User: The target is a GNAT family N-acetyltransferase from Latilactobacillus.

Target sequence: MFIETANLTDIGALTTLYQALTTEMHAFQPTNYQEKSSPDFFTWKMMVEDKRQTVYITRNQDQITSFCHVTTAQTSPSNLFISHQFAYVTALYVHPDYRRQGLATVLLVQARTWQSKKQLAFLELTVLGNNQSALQLYQKLGFVTQNQTLRQI

Starting minibinder: SAAQEAALRELAEFVLRILDLHPDFKDELAEAIVNYIKFMFQARYGLRARLLSDEEMREEIRRRIRRFRQ

Modelled complex:
């Protein structure tokens, strides 16, 4: 499999994968996430074409097997926080048939390379609190928990 | 507030990037831009995202587009 940057002809397949991602997020936390959702065409176009963000994909023949959207982000201005510009992964998904083949690792390594090329402070993402498999992968890749949101039930 | 100022600054920078990518941008795309900004804030900030109202965002985007067309 080969890493590519997505283009506009990939939007149909990416929409299907994004919908699968949100369906899985809903399964993890049904009280928090809509069951099925994706960016609209304009949003995909910005994610693909705006130079301050990008979409990396893996492909097997004609099938997109995984994707990662990484964007430039900025710490909210305040007297409390040190200001940073950093890279943030908004979405990462591997098609179920291609899991456990290192595709998520490959995409995150590419996102780290993108972060370095853009001279951004660090690479950050959010993981759902009950998604233990994803958390273990991120920790293995050197991600360190920065904060947690707790809800009383 | 500082959170509203941050949102306005991000909106301003985003509008400028859109105008760089689409120099002939027209006002009828304001709704698509609003949806994009909401999506990106929600994707980054999750359930704690706070934005201007849709109407405030639409008016700010239109004001900036008119300013660049002059």
């Amino acid at each position: 499999m080969f890493i590519e940057t997505a283009n506009l002809t990939d939007i149909g397949a990416l929409t299907t994968l994004y919908q699968a991602l949100t369906t899985e997020m809903h399964a993890f936390q049904p009280t928090n996430y809509q069951e099925k959702s994706s960016p609209d065409f304009f949003t995909w176009k910005m994610m693909v074409e705006d130079k301050r963000q990008t979409v990396y994909i893996t492909r097997n023949q004609d099938q997109i097997t995984s994707f990662c959207h990484v964007t430039t982000a900025q710490t909210s201005p305040s007297n409390l926080f040190i200001s940073h510009q950093f890279a943030y992964v908004t979405a990462l998904y591997v098609h179920p048939d291609y899991r456990r083949q290192g595709l998520a690792t490959v995409l995150l390594v590419q996102a780290r390379t993108w972060q370095s090329k853009k001279q951004l402070a660090f690479l950050e993402l959010t993981v759902l609190g009950n998604n233990q498999s994803a958390l273990q992968l991120y920790q293995k890749l050197g991600f360190v928990t920065q904060n947690q949101t707790l809800r009383q039930i | 507030s500082a959170a509203q100022e941050a949102a306005l600054r991000e909106l301003a920078e985003f509008v400028l990037r859109i105008l760089d990518l689409h120099p002939d941008f027209k006002d009828e795309l304001a709704e698509a831009i609003v949806n994009y900004i909401k999506f990106m804030f929600q994707a980054r900030y999750g359930l704690r995202a706070r934005l201007l109202s849709d109407e405030e965002m639409r008016e700010e985007i239109r004001r900036r587009i008119r300013r660049f067309r002059q």

Expert: All structures and outcomes here are computed predictions, not measurements.

User: Summarise the binding consequence of the binder variant L47S with R48L.

Expert: Both sit in helix 4, where L47 rests against target N32 and R48 grazes target T149. Reduced binding is predicted, so the starting sequence remains the working design. The variant cannot be placed reliably on the target. Serine may be too small to replace leucine's contact, but either mutation could be responsible.

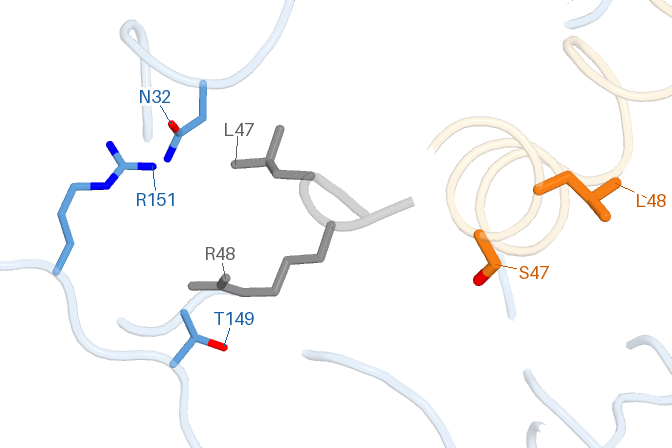
L47S and R48L, overlaid on the earlier pose, with old side chains gray, new ones orange and target residues N32, T149 and R151 blue. Each close-up shows one of several predicted models, with close polar atoms joined by dashes; the discussion ignores those that don't recur across predictions.

User: Rate F14D with F39I as a modification to the binder.

Expert: F14, in helix 1, has no consistent target contact, while F39, in helix 3, nestles against target Y18, P39 and T43. The pair is predicted to be harmful and is dropped. No dependable pose emerges. Isoleucine probably covers less of that patch than a flat ring does, and aspartate could disturb the binder's own fold.

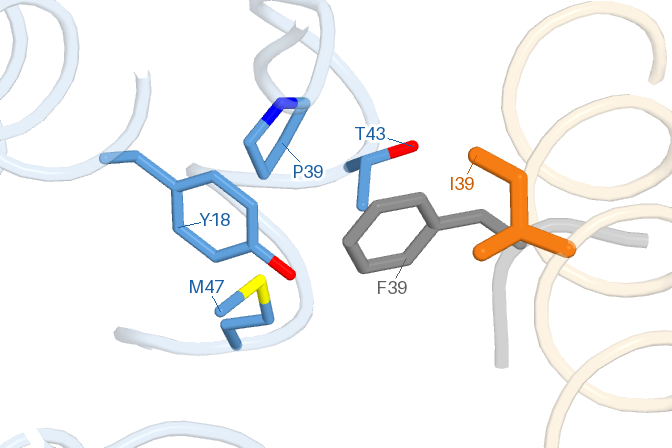
F39I, overlaid on the earlier pose, with target Y18, P39, T43 and M47.

User: Characterise the effect of I18E with R44F.

Expert: I18, in helix 1, touches target M46. R44, in helix 3, lies against target A73, F86 and Y88 and hydrogen bonds to the backbone of Q74. The prediction is unfavourable: binding suffers, and neither mutation is kept. The new contacts are uncertain, but glutamate would put a charge beside a nonpolar methionine, and phenylalanine cannot supply arginine's hydrogen bond.

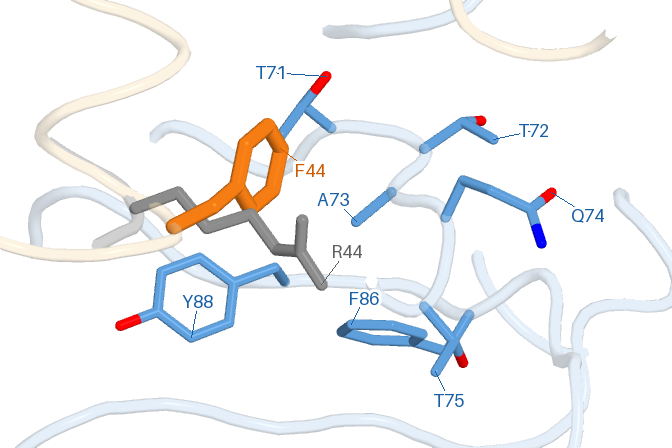
R44F with target A73, Q74, F86 and Y88.

User: Does F39L with R44Q strengthen the binder's hold?

Expert: These replace the ring against target Y18, P39 and T43 and the arginine along target F86 and Y88. Modelled binding gets weaker, so the working design stands. There is no trustworthy pose to inspect. Leucine stays hydrophobic and glutamine stays polar, which suggests that general character is not enough at one or both positions.

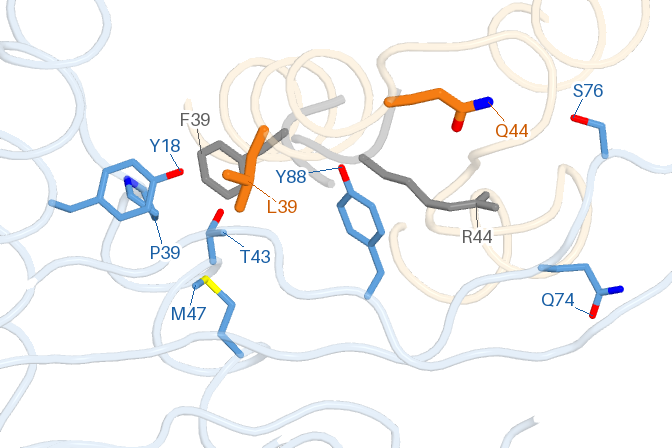
F39L and R44Q with target Y18, P39, T43, Q74 and Y88.

User: What is the expected affinity change for F14A with R44Y?

Expert: F14 has no regular partner on the target, whereas R44 meets target A73, Q74, F86 and Y88. A decrease is expected, and the pair is set aside. Its placement is unresolved. Tyrosine's rigid ring may fit less well than arginine's flexible chain, even beside other aromatics, or alanine may leave a cavity within the binder.

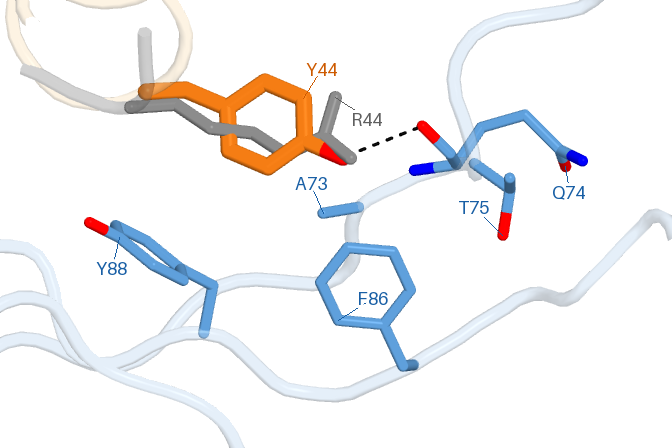
R44Y with target A73, Q74, F86 and Y88.

User: Should E13Q with E59R be avoided?

Expert: Neither E13, in helix 1, nor E59, in helix 5, touches the target consistently. The pair greatly boosts predicted binding and becomes the working design.

Q13 now meets target P77, while R59 makes no lasting contact. The pose also shifts: binder H22 settles against target M46 and D50, and binder F25 reaches M46. In exchange, binder R17 loses its salt bridge to D50, and binder L21 leaves M46 and D50. Neutral glutamine may sit more easily by the target's P77 loop, and removing negative charge could help near its aspartates. Neither mutation can be credited alone.

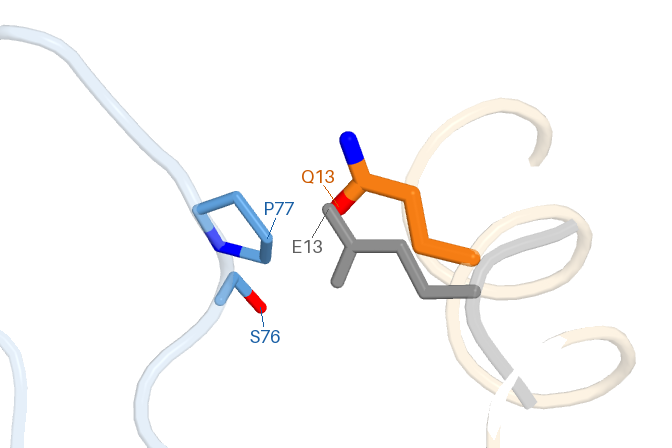
E13Q, with the old binder overlaid on the new pose, beside target S76 and P77.

User: Summarise what E10Y with F25M does to binding.

Expert: E10, in helix 1, brushes target S76, and F25, in helix 2, leans on target M46. Predicted binding is sharply reduced, so the working design is unchanged. The variant has no clear pose. Methionine may lose the broad contact that a ring offers M46, or tyrosine may crowd the S76 loop.

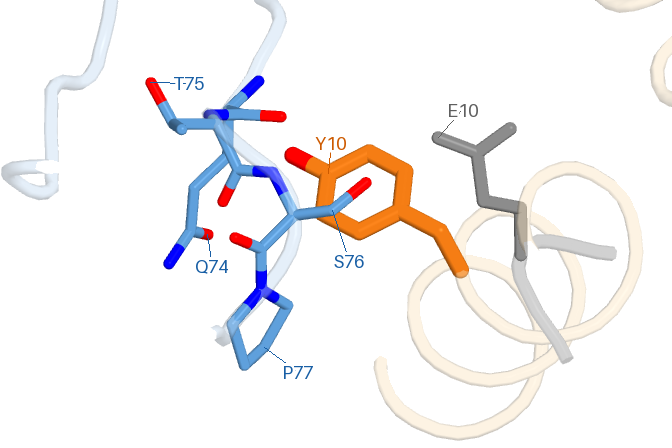
E10Y, overlaid on the earlier pose, with target Q74, T75, S76 and P77.

User: How would you rate H22R with F39Y?

Expert: H22, in a binder loop, now touches target M46 and D50 and hydrogen bonds to D50 and R52. F39 still faces target Y18, P39 and T43. The pair is predicted to be very harmful and is discarded. Without a reliable pose, the cause is conjecture: arginine could be repelled by target R52, and tyrosine's hydroxyl could be buried without a partner.

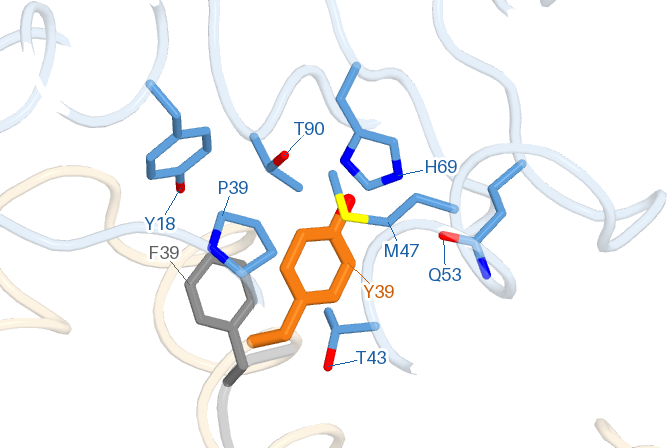
F39Y, overlaid on the earlier pose, with target Y18, P39, T43 and M47.

User: Characterise the effect of E10Q with L21F.

Expert: E10 only skims target S76. L21, also in helix 1, lies against target R52 and shares a backbone hydrogen bond with it. The effect is strongly unfavourable for computed binding, and both mutations are left behind. The new arrangement is uncertain. A bulkier ring might push the binder away from R52, though the milder-looking E10Q cannot be cleared.

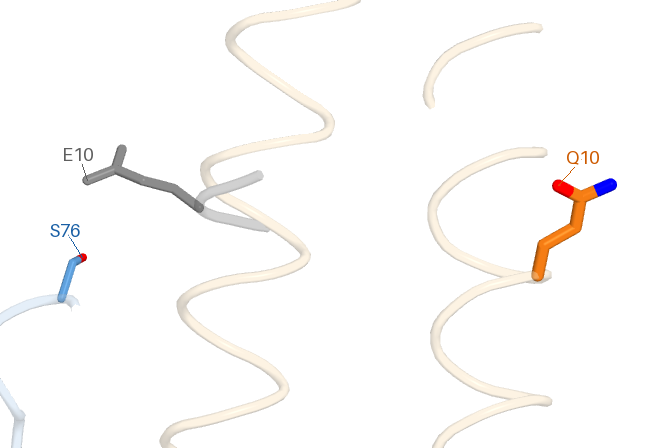
E10Q, overlaid on the earlier pose, with target S76.

User: Does E10L with I33F tighten the binder's grip?

Expert: E10 sits at the edge of target S76, and I33, in helix 3, presses on target F42. Predicted binding gets much weaker, so the working design stays. No convincing pose is found. There may be too little room for a second ring beside F42, and leucine offers no hydrogen bond to the serine's hydroxyl.

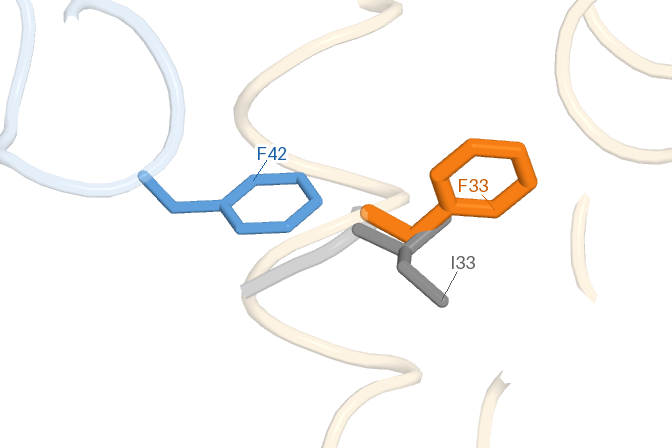
I33F with target F42.

User: What affinity change is expected from A32T with L47Y?

Expert: A32, in helix 3, lies against target F42, and L47 now contacts target T149. A large decrease is expected, and the variant is not kept. Its contacts cannot be assigned with confidence. Both mutations add bulk at the interface, so crowding is plausible, and threonine also suits a helix less well than alanine.

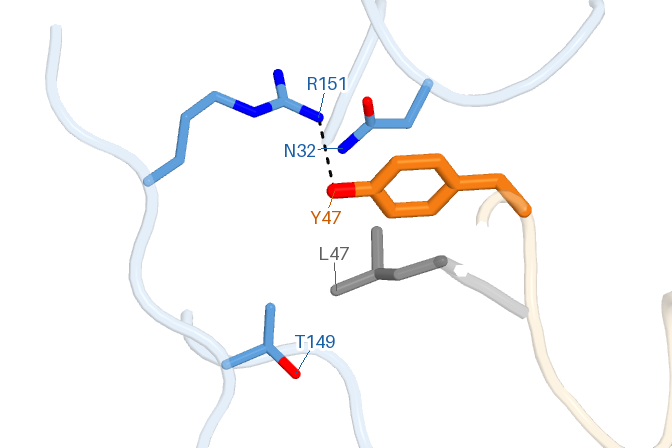
L47Y with target N32, T149 and R151.

User: Should H22R with R44V be avoided?

Expert: H22 hydrogen bonds to target D50 and R52, while R44 stretches across target A73, F86 and Y88. Modelled binding drops steeply, so this pair is passed over. The pose is again undetermined. Valine probably lacks the reach of R44, and arginine may not reproduce histidine's compact hydrogen bonding, although H22R has only appeared alongside other mutations.

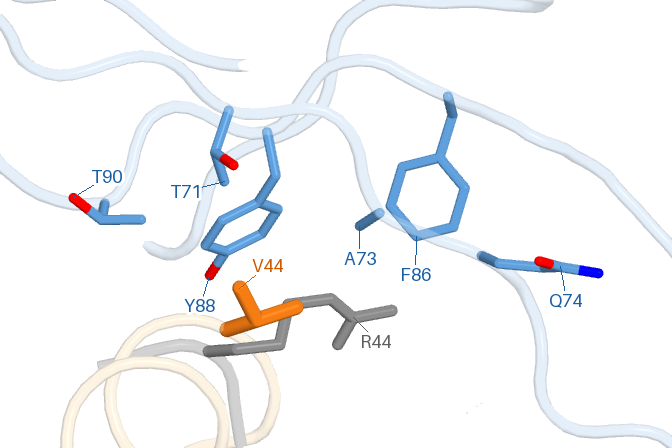
R44V with target A73, F86 and Y88.

User: Summarise the consequence of Q13D with A43M.

Expert: Q13 touches target P77, and A43, in helix 3, sits against T90 on a target strand. Greatly reduced binding is predicted, leaving the working design as it is. The variant finds no well-defined position. Aspartate restores the negative charge that E13Q removed, and methionine may overfill a space suited to alanine. Either could explain the loss.

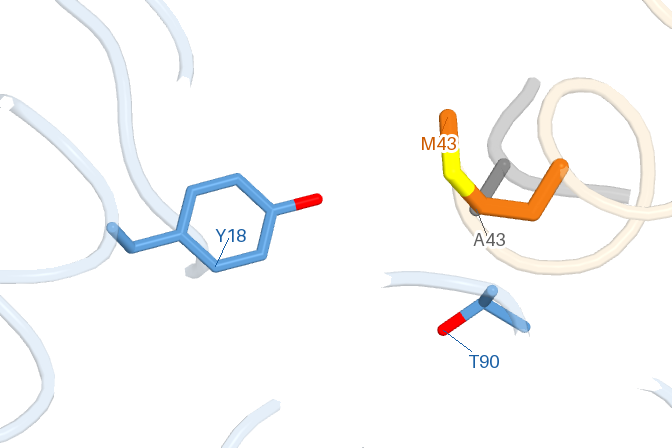
A43M with target Y18 and T90.

User: Rate A7M with R69K as a modification.

Expert: A7, in helix 1, and R69, in helix 5, both lack stable target contacts. The pair is predicted to be beneficial and joins the working design. Neither new residue engages the target steadily. Elsewhere, binder L47 gains contact with target Y33, and binder R44 loses contact with target A73. These contacts do not explain the improvement.

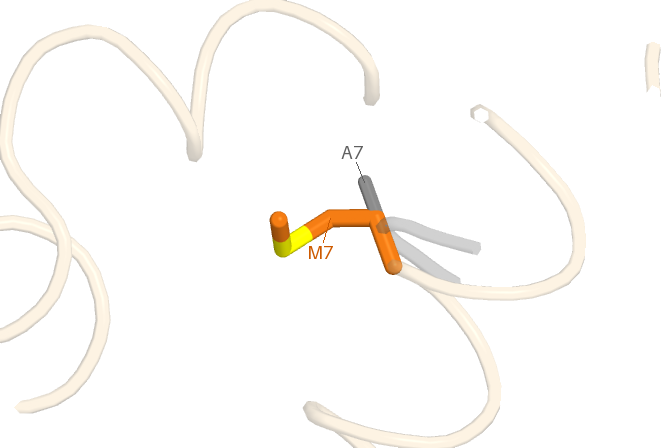
A7M, with no target residue close enough to be drawn.

User: Characterise the effect of I33E with A43L.

Expert: I33 rests on target F42, and A43 on target T90. The prediction is very unfavourable: binding suffers badly, and neither mutation is retained. E33 hardly reaches F42, while L43 still touches T90. Binder F25 picks up F42, and binder R50 hydrogen bonds to target N32. These gains are probably outweighed by a charge in nonpolar surroundings, extra bulk against T90, or both.

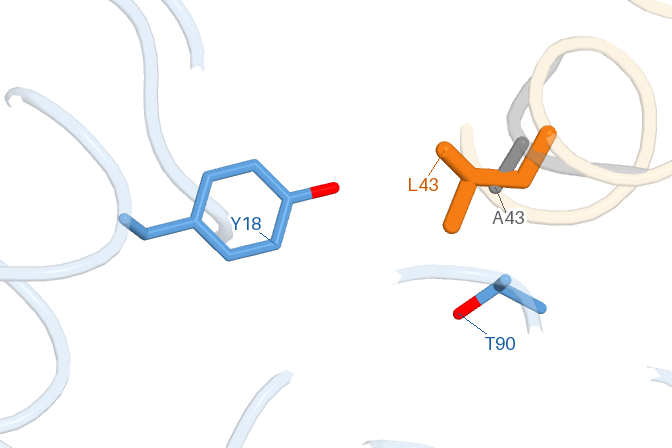
A43L with target Y18 and T90.

User: Does L29P strengthen how the binder holds the target?

Expert: L29, in the loop before helix 3, makes only glancing contact with target F42. The mutation strengthens predicted binding and is carried into the working design.

P29 has no persistent target contact itself. However, binder F25 and E28 now meet F42 as binder I33 leaves it, and binder N35 gains a hydrogen bond to target D40. Proline restricts the backbone, so it may shape the loop in a way that presents its neighbours better.

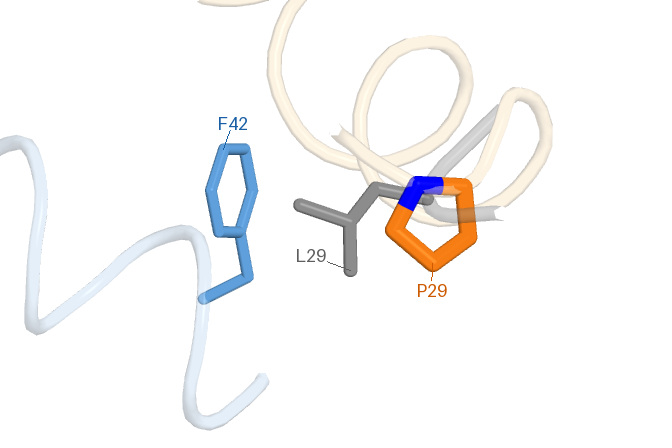
L29P with target F42.

User: Which design is best overall?

Expert: The one carrying A7M, E13Q, L29P, E59R and R69K, which has a confidently modelled interface and is predicted to bind far better than the start.

Final sequence: SAAQEAMLRELAQFVLRILDLHPDFKDEPAEAIVNYIKFMFQARYGLRARLLSDEEMRREIRRRIRRFKQ

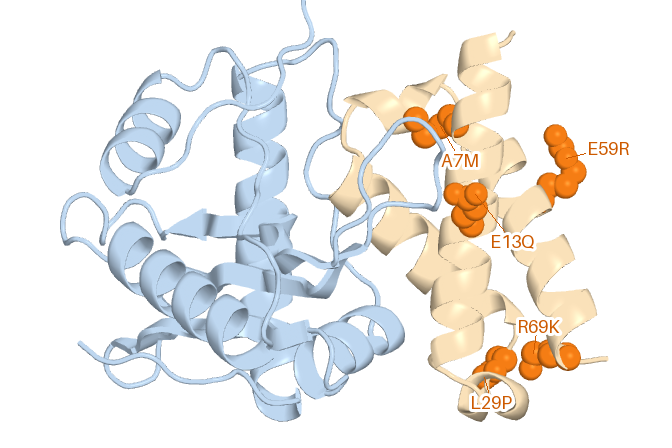
The whole final complex, with the target pale blue, the binder pale orange and side chains that differ from the start as orange spheres.

User: What does this target want from a binder?

Expert: The predictions favour an interface built on binder helix 3. Aromatic Y36 covers target F42, T43 and M46 and hydrogen bonds to Q53, while binder F39 fits against target Y18, P39, T43 and M47. Long side chains reach the target's strands, with binder M40 on H69 and T71, and binder R44 on F86 and Y88. Small alanines appear to suit binder positions 32 and 43.

Around this core, binder F25 supplies a ring for target F42 and M46, and binder H22 also meets M46. Binder leucines contribute too, L21 against target R52 and L47 against target N32 and Y33. Polar binder residues add hydrogen bonds, from E10 and Q13 to target S76 and from N35 to target D40. Proline is favoured at binder position 29, the only gain traceable to a single mutation.

The predictions argue against replacing binder H22, F39 or R44, enlarging A32 or A43, or putting acidic residues at positions 13, 18 or 33. Each of those cautions comes from paired mutations, so the individual costs remain inferences.